# Fitting a nanobody to an oxidoreductase subunit

How can a binder cover oily side chains while accommodating the charged ones beside them? That is the problem posed by this site on NAD(P)H-dependent oxidoreductase subunit E from Brevundimonas sp., where helices and loops mix leucines and aromatic rings with arginines and aspartates.

Target sequence: MGRKDRPIERPGVQADPIYAAAVDRLKATLGIDRGMLLPWLHAVQAEFGYIDDRIVPVVADALNLSRADVHGVVTFYHDFRRQPA

Starting nanobody (VHH): DVQLVESGGGLVHPGGSLRLSCAASGRTFSRYLMGWFRQAPGKDREFVAAILPSSGIPYYADSVQGRFTISRDNDKNSVYLQMNSLKPEDTAVYYCAAKRVSDSENLEEGGKYWGRGTQVTVSS

Backbone model:
Amino acid sequence: MGRKDRPIERPGVQADPIYAAAVDRLKATLGIDRGMLLPWLHAVQAEFGYIDDRIVPVVADALNLSRADVHGVVTFYHDFRRQPA
Amino acid sequence: DVQLVESGGGLVHPGGSLRLSCAASGRTFSRYLMGWFRQAPGKDREFVAAILPSSGIPYYADSVQGRFTISRDNDKNSVYLQMNSLKPEDTAVYYCAAKRVSDSENLEEGGKYWGRGTQVTVSS
């Protein structure tokens, strides 16, 4: 019986690989300065057509911002779409 | 509820400067993302600038980047917009806006509050 016979399942959901890959590309093209959040969000919307709530934690982690701050900016600026068209 | 009162609008020549102020009522001002929007006649209201509640990191629309500076003073429950190098296309009613942000895993959308607006006119 191996030491892995009681894995601990973490509650919650890991980042979707598509969003993790997108964020990795944005790190390379836009950089990770917290002041770049708005360009990041525009780029996400240009690629996916909207800002999925699931990408918010990944963006927040990449930019060292809270999820609440990122969500606040997404919902504050009128032009961001949170649902697919 | 949060009440927002703008001031500092007026008439200025192109290339001039104005400073807008927005005083907020409320004891939780430090929880609010604050910002400015503007609306020119016949156009949709557009984003101008925002400033994060805790970190104070500012964000700007491309059209004002480098000319406008947003700042906040949590002790005075106020947010400011310094507008330099003003152009006729900056002519609009400027609205202060506030949105409460949650710091929990529930990214519940809070309401957005608006001031009544202050007129800025940039004209020869």
């Amino acid at each position: 019986m191996g030491r892995k016979d009681r894995p601990i399942e973490r509650p919650g959901v890991q980042a979707d690989p598509i969003y993790a890959a997108a964020v990795d590309r944005l790190k390379a093209t836009l950089g990770i300065d917290r002041g770049m959040l708005l360009p990041w969000l525009h780029a996400v919307q240009a690629e996916f057509g909207y800002i999925d709530d699931r990408i918010v934690p990944v963006v927040a982690d990449a930019l060292n911002l809270s999820r609440a701050d990122v969500h606040g900016v997404v919902t504050f600026y009128h032009d961001f779409r949170r649902q697919p068209a | 509820d949060v009440q927002l009162v703008e001031s500092g609008g007026g008439l200025v020549h192109p290339g001039g400067s104005l400073r807008l102020s927005c005083a907020a009522s409320g004891r939780t001002f430090s929880r609010y993302l604050m910002g400015w929007f503007r609306q020119a006649p016949g156009k949709d209201r557009e984003f101008v600038a925002a400033i994060l509640p805790s970190s104070g990191i500012p964000y700007y629309a491309d059209s004002v980047q480098g000319r406008f500076t947003i700042s906040r003073d949590n002790d005075k429950n106020s947010v400011y917009l310094q507008m330099n190098s003003l152009k006729p296309e900056d002519t609009a009613v400027y609205y202060c806006a506030a949105k409460r942000v949650s710091d929990s895993e529930n990214l519940e959308e809070g309401g957005k509050y608006w001031g009544r607006g202050t007129q800025v006119t940039v004209s020869s």

All structures here are predicted, and the binding outcomes are computed from them, not measured. Numbering is sequential along each chain, without an antibody scheme. Each round mutates the current lead, initially the starting nanobody.

## Round 1: R100W

Would R100W bind any differently from the current lead?

No, predicted binding is essentially unchanged, so the mutation is dropped. Neither side chain at this CDR3 position makes lasting contact with the target. Binder K112 loses its hydrogen bond to target H78, apparently at little cost.

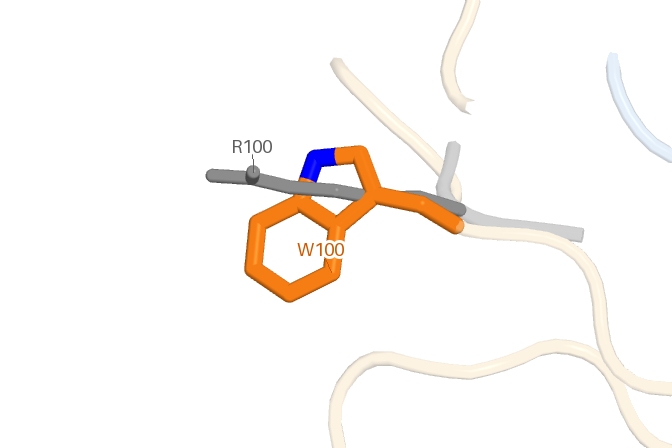
R100W, with the old side chain gray and the new one orange; target residues, blue in close-ups, are too distant to appear. These views use one predicted model apiece and draw its polar contacts as dashes; only those that persist from model to model count as bonds in the text.

## Round 2: Y59H

If Y59H is made, does binding suffer?

Yes, predicted binding suffers. In CDR2, Y59 hydrogen-bonds to the backbone of target R34 and rests against target G35, L37, L38 and V73. Histidine yields no reliable pose, perhaps because its shorter side chain cannot do both jobs.

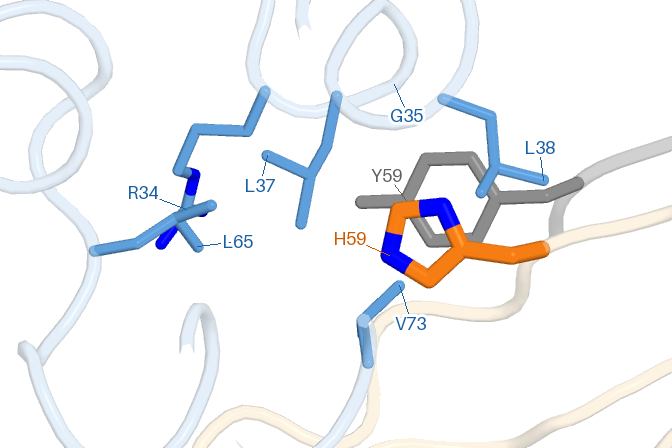
Y59H beside target R34, G35, L37, L38 and V73.

## Round 3: E105D+K112M

After E105D+K112M, does binding go down?

No, it is predicted to go up, and this CDR3 pair enters the current lead. E105 only grazes target R67, whereas D105 forms a salt bridge with it. M112 gives up lysine's hydrogen bonds to target H78 and the F76 backbone but stays against F76, a suitable partner for an uncharged chain. Binder E109 also gains packing against target R82. Neither mutation can be credited alone.

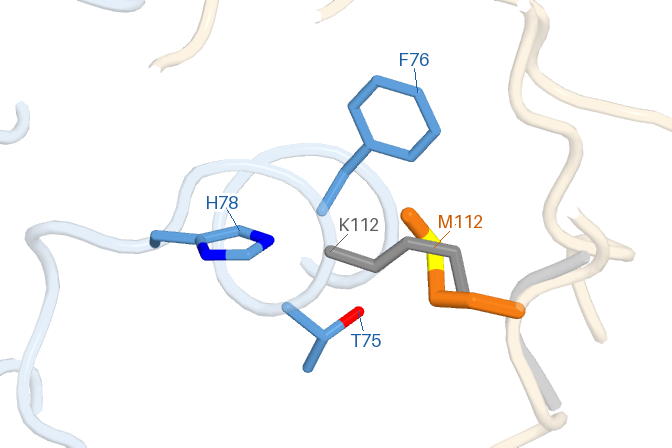
K112M beside target T75, F76 and H78.

## Round 4: S104R

What does S104R do to binding strength?

Predicted strength is about the same, so serine stays. In CDR3, S104 brushes target R67 and A68, while arginine finds no consistent partner. There seems little here to lose.

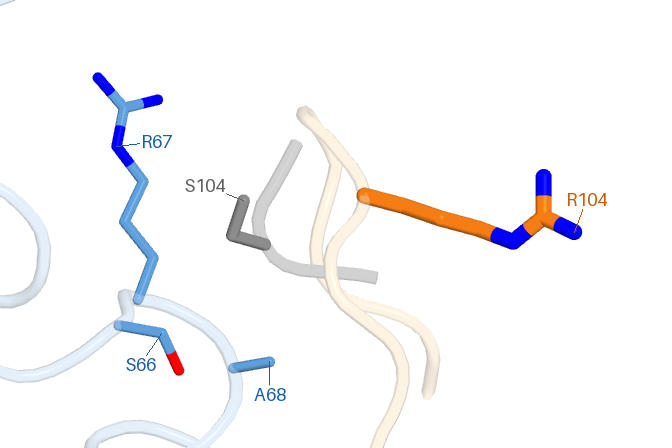
S104R near target S66, R67 and A68.

## Round 5: I57M

What affinity change is expected for I57M?

A decrease is expected. Both side chains lie against target R34 from CDR2, but packing disappears between binder F37 and target H78, and between binder E109 and target R82. Flexible methionine may seat the binder differently from branched isoleucine.

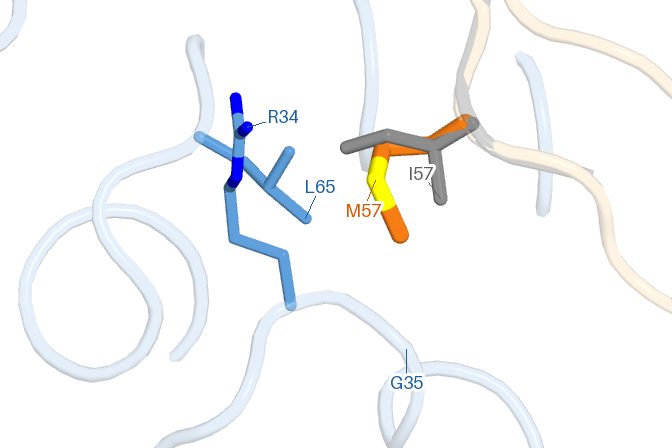
I57M beside target R34, G35 and L65.

## Round 6: Y59K+S104Y

Is Y59K+S104Y deleterious to binding?

Yes, severely so in the prediction, which finds no dependable pose. Lysine replaces the ring covering target L37, L38 and V73, while tyrosine adds bulk near target R67 and A68. Putting charge on the oily patch is the likelier cause, but this round cannot separate the two.

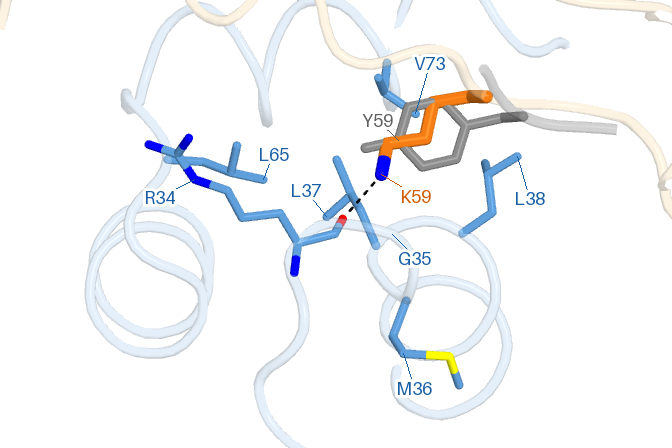
Y59K among target R34, G35, L37, L38 and V73.

## Round 7: L52Y

Would L52Y bind any differently from the current lead?

Yes, far more weakly, by prediction. L52 in CDR2 sits against target D69, and the tyrosine variant cannot be placed with confidence. The space may be too tight for an aromatic ring.

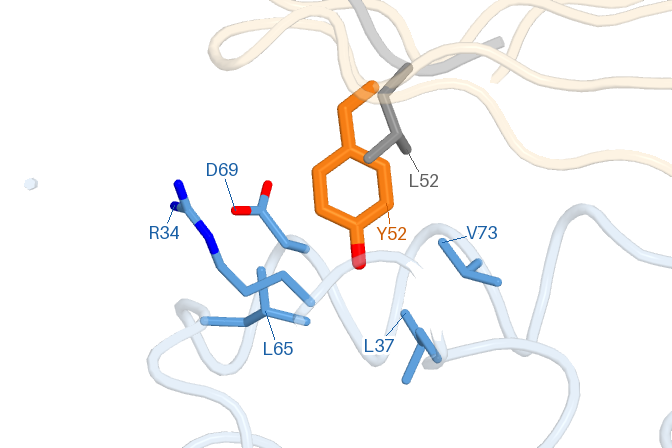
L52Y near target L37, L65, D69 and V73.

## Round 8: L33W+P53I

If L33W+P53I is made, does binding suffer?

Yes, modelled binding suffers greatly, and no trustworthy pose emerges. L33 in CDR1 fits against target G72, V73 and F76, while P53 in CDR2 skims target D69. Tryptophan may crowd the helix, or losing proline may reshape the loop; the effects are not separated.

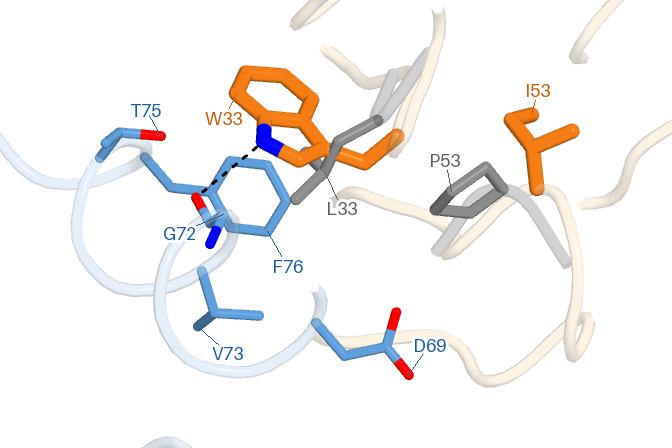
L33W+P53I beside target D69, G72, V73 and F76.

## Round 9: I57S

After I57S, does binding go down?

Yes, predicted binding falls sharply. Serine still meets target R34, and binder S54 gains a hydrogen bond to target D69, but binder F47 loses contact with target L38. The new bond apparently cannot repay the loss of nonpolar packing.

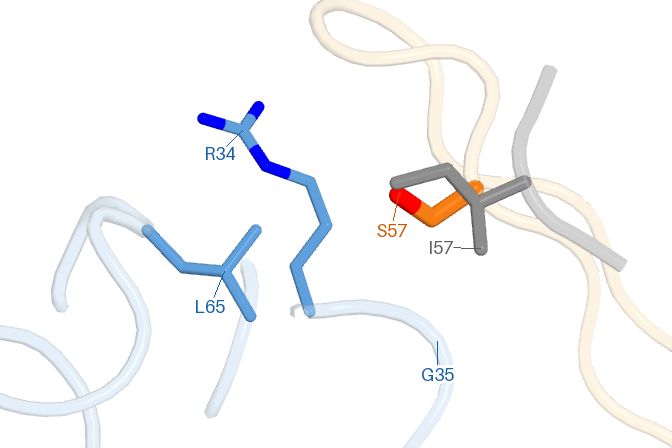
I57S beside target R34, G35 and L65.

## Round 10: G35Y

How does G35Y affect binding strength?

Computed strength drops steeply, leaving the pose uncertain. The binder's G35, in CDR1, lies just within reach of target F76. Having no side chain probably leaves room for that ring, room which tyrosine would fill.

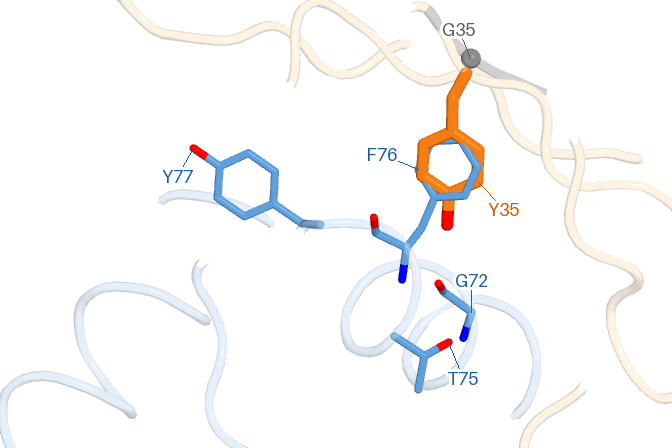
G35Y laid onto the earlier design's pose, with target G72, T75, F76 and Y77.

## Round 11: V101L

What affinity change is expected for V101L?

An increase is expected, and the variant becomes the current lead. In CDR3, valine presses on target A68, whereas leucine lightly touches target A68, D69 and G72. Binder E109 also loses packing against target R82. These contacts do not readily explain the gain.

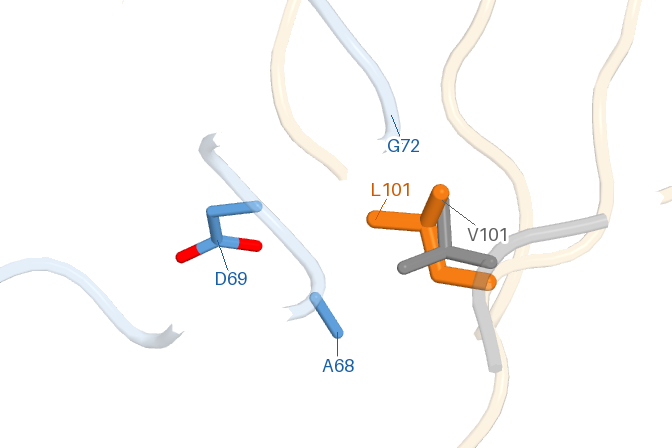
V101L beside target A68, D69 and G72.

## Round 12: G35K

Is G35K deleterious to binding?

Yes, it is predicted to be highly deleterious, with no convincing pose. Like tyrosine, lysine adds bulk where the binder's glycine borders target F76. Similar losses from such different side chains suggest a lack of space.

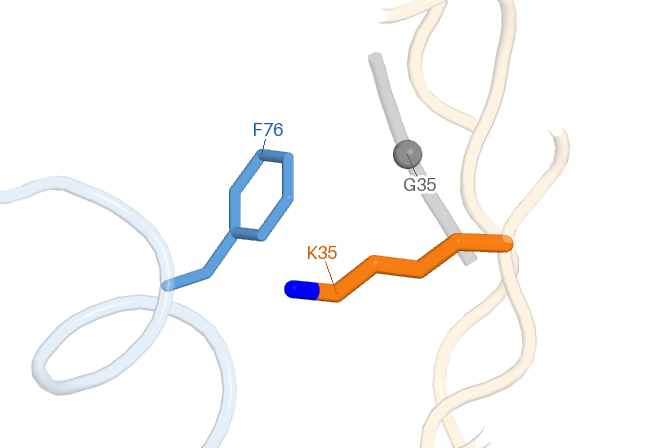
G35K beside target F76.

## Round 13: G111P

Would G111P bind any differently from the current lead?

Yes, more strongly in the prediction, and the mutation is carried forward. Neither residue holds a steady contact with the target, so contacts offer no explanation. Proline restricts the backbone and might hold CDR3 in a useful shape.

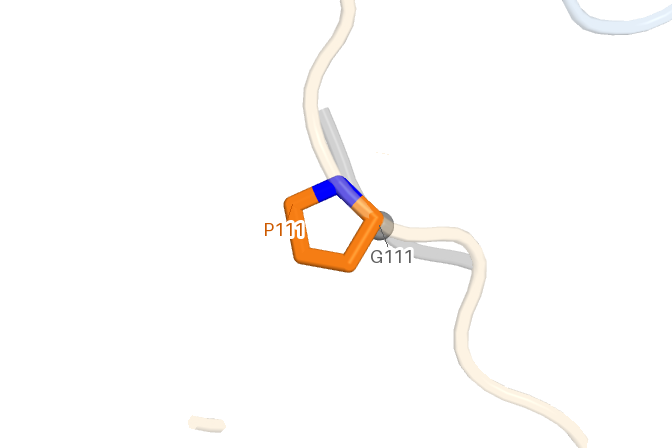
G111P, with no target residue near enough to show.

## Round 14: M112I

If M112I is made, does binding suffer?

No, predicted binding holds steady, and methionine stays. Both nonpolar side chains lean on target F76. Contacts lapse between binder L33 and target V73, and between binder K99 and target T75, without an evident penalty.

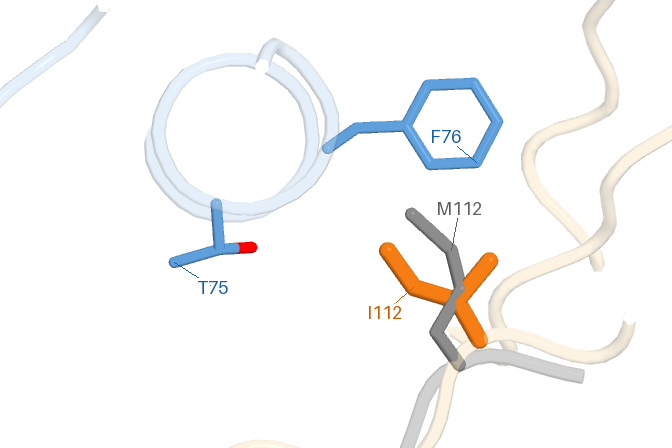
M112I beside target T75 and F76.

## Round 15: L101Y

After L101Y, does binding go down?

Yes, modelled binding goes down. In the current lead, L101 rests on target A68. Tyrosine keeps that contact and adds packing and a hydrogen bond with target D69, but binder L33 loses target V73. That contact also lapses harmlessly in round 14, so the contacts leave this decline unexplained.

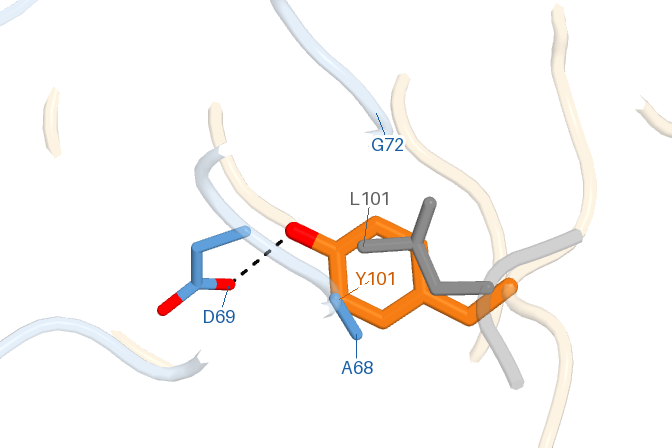
L101Y beside target A68, D69 and G72.

## Round 16: Y59K

What does Y59K alone do to binding strength?

Predicted strength decreases greatly, with no reliable pose. Y59K therefore suffices for a loss like that in round 6. Lysine presumably replaces neither tyrosine's broad cover of target L37, L38 and V73 nor its well-placed bond to the target R34 backbone.

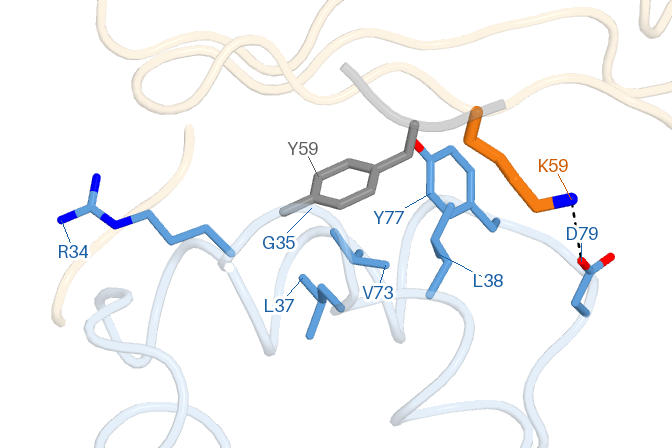
Y59K among target R34, L37, L38, V73 and Y77.

## Round 17: G35L+L52I

What affinity change is expected for G35L+L52I?

A large decrease is expected, and the pose is unresolved. G35L adds bulk beside target F76, while L52I moves a side-chain branch beside target D69. Crowding would match the other mutations at binder position 35, but L52I may also contribute.

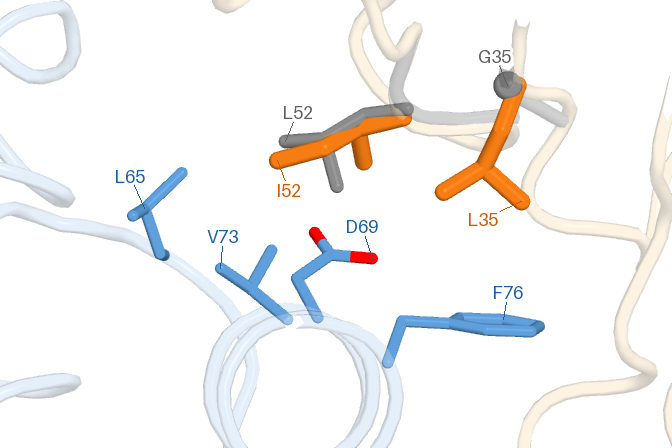
G35L+L52I near target L65, D69, V73 and F76.

## Round 18: I57N

Is I57N deleterious to binding?

Yes, by prediction it is, so isoleucine stays. Asparagine still contacts target R34, as methionine and serine do. Touching that arginine seems insufficient; isoleucine's branched, nonpolar shape probably matters.

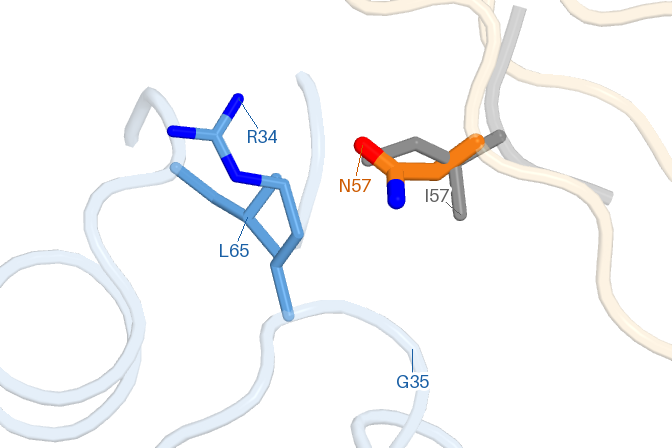
I57N beside target R34, G35 and L65.

## What does this target want from a binder?

The best design carries V101L+E105D+G111P+K112M. It has a confidently modelled interface and is predicted to bind far better than the starting nanobody.

Final sequence: DVQLVESGGGLVHPGGSLRLSCAASGRTFSRYLMGWFRQAPGKDREFVAAILPSSGIPYYADSVQGRFTISRDNDKNSVYLQMNSLKPEDTAVYYCAAKRLSDSDNLEEGPMYWGRGTQVTVSS

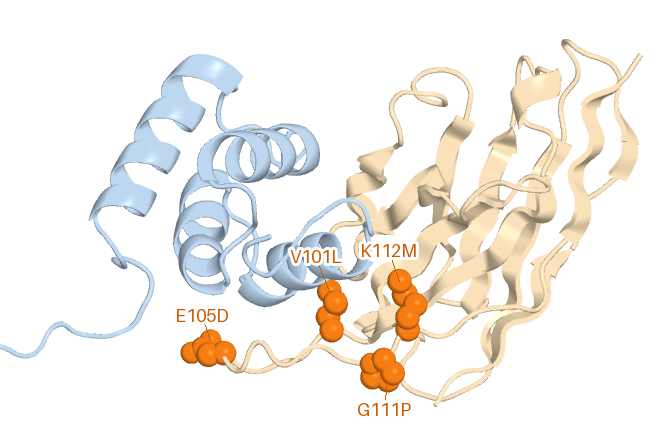
The whole final complex, with the target pale blue, the binder pale orange and the side chains that differ from the start as orange spheres.

The predictions favor a largely nonpolar pocket around target F76, lined by binder L33, F37, F47, A50, A97, K99 and M112. Isoleucine serves about equally at binder position 112, and glycine at 35 appears to keep the pocket open. In CDR2, they favor Y59 for its ring and its hydrogen bond to the target backbone, branched I57 against target R34, and L52 against target D69.

In CDR3, the favored design has leucine at 101 and proline at 111. It pairs binder D105 and E109 with target R67 and R82, respectively, although the benefit of D105 is seen only together with M112.

The predictions argue against bulk at binder position 35, tyrosine at 52 or 101, histidine or lysine at 59, methionine or small polar residues at 57, and the L33W+P53I pair. Overall, they favor preserving the CDR1 and CDR2 contacts while making modest changes in CDR3.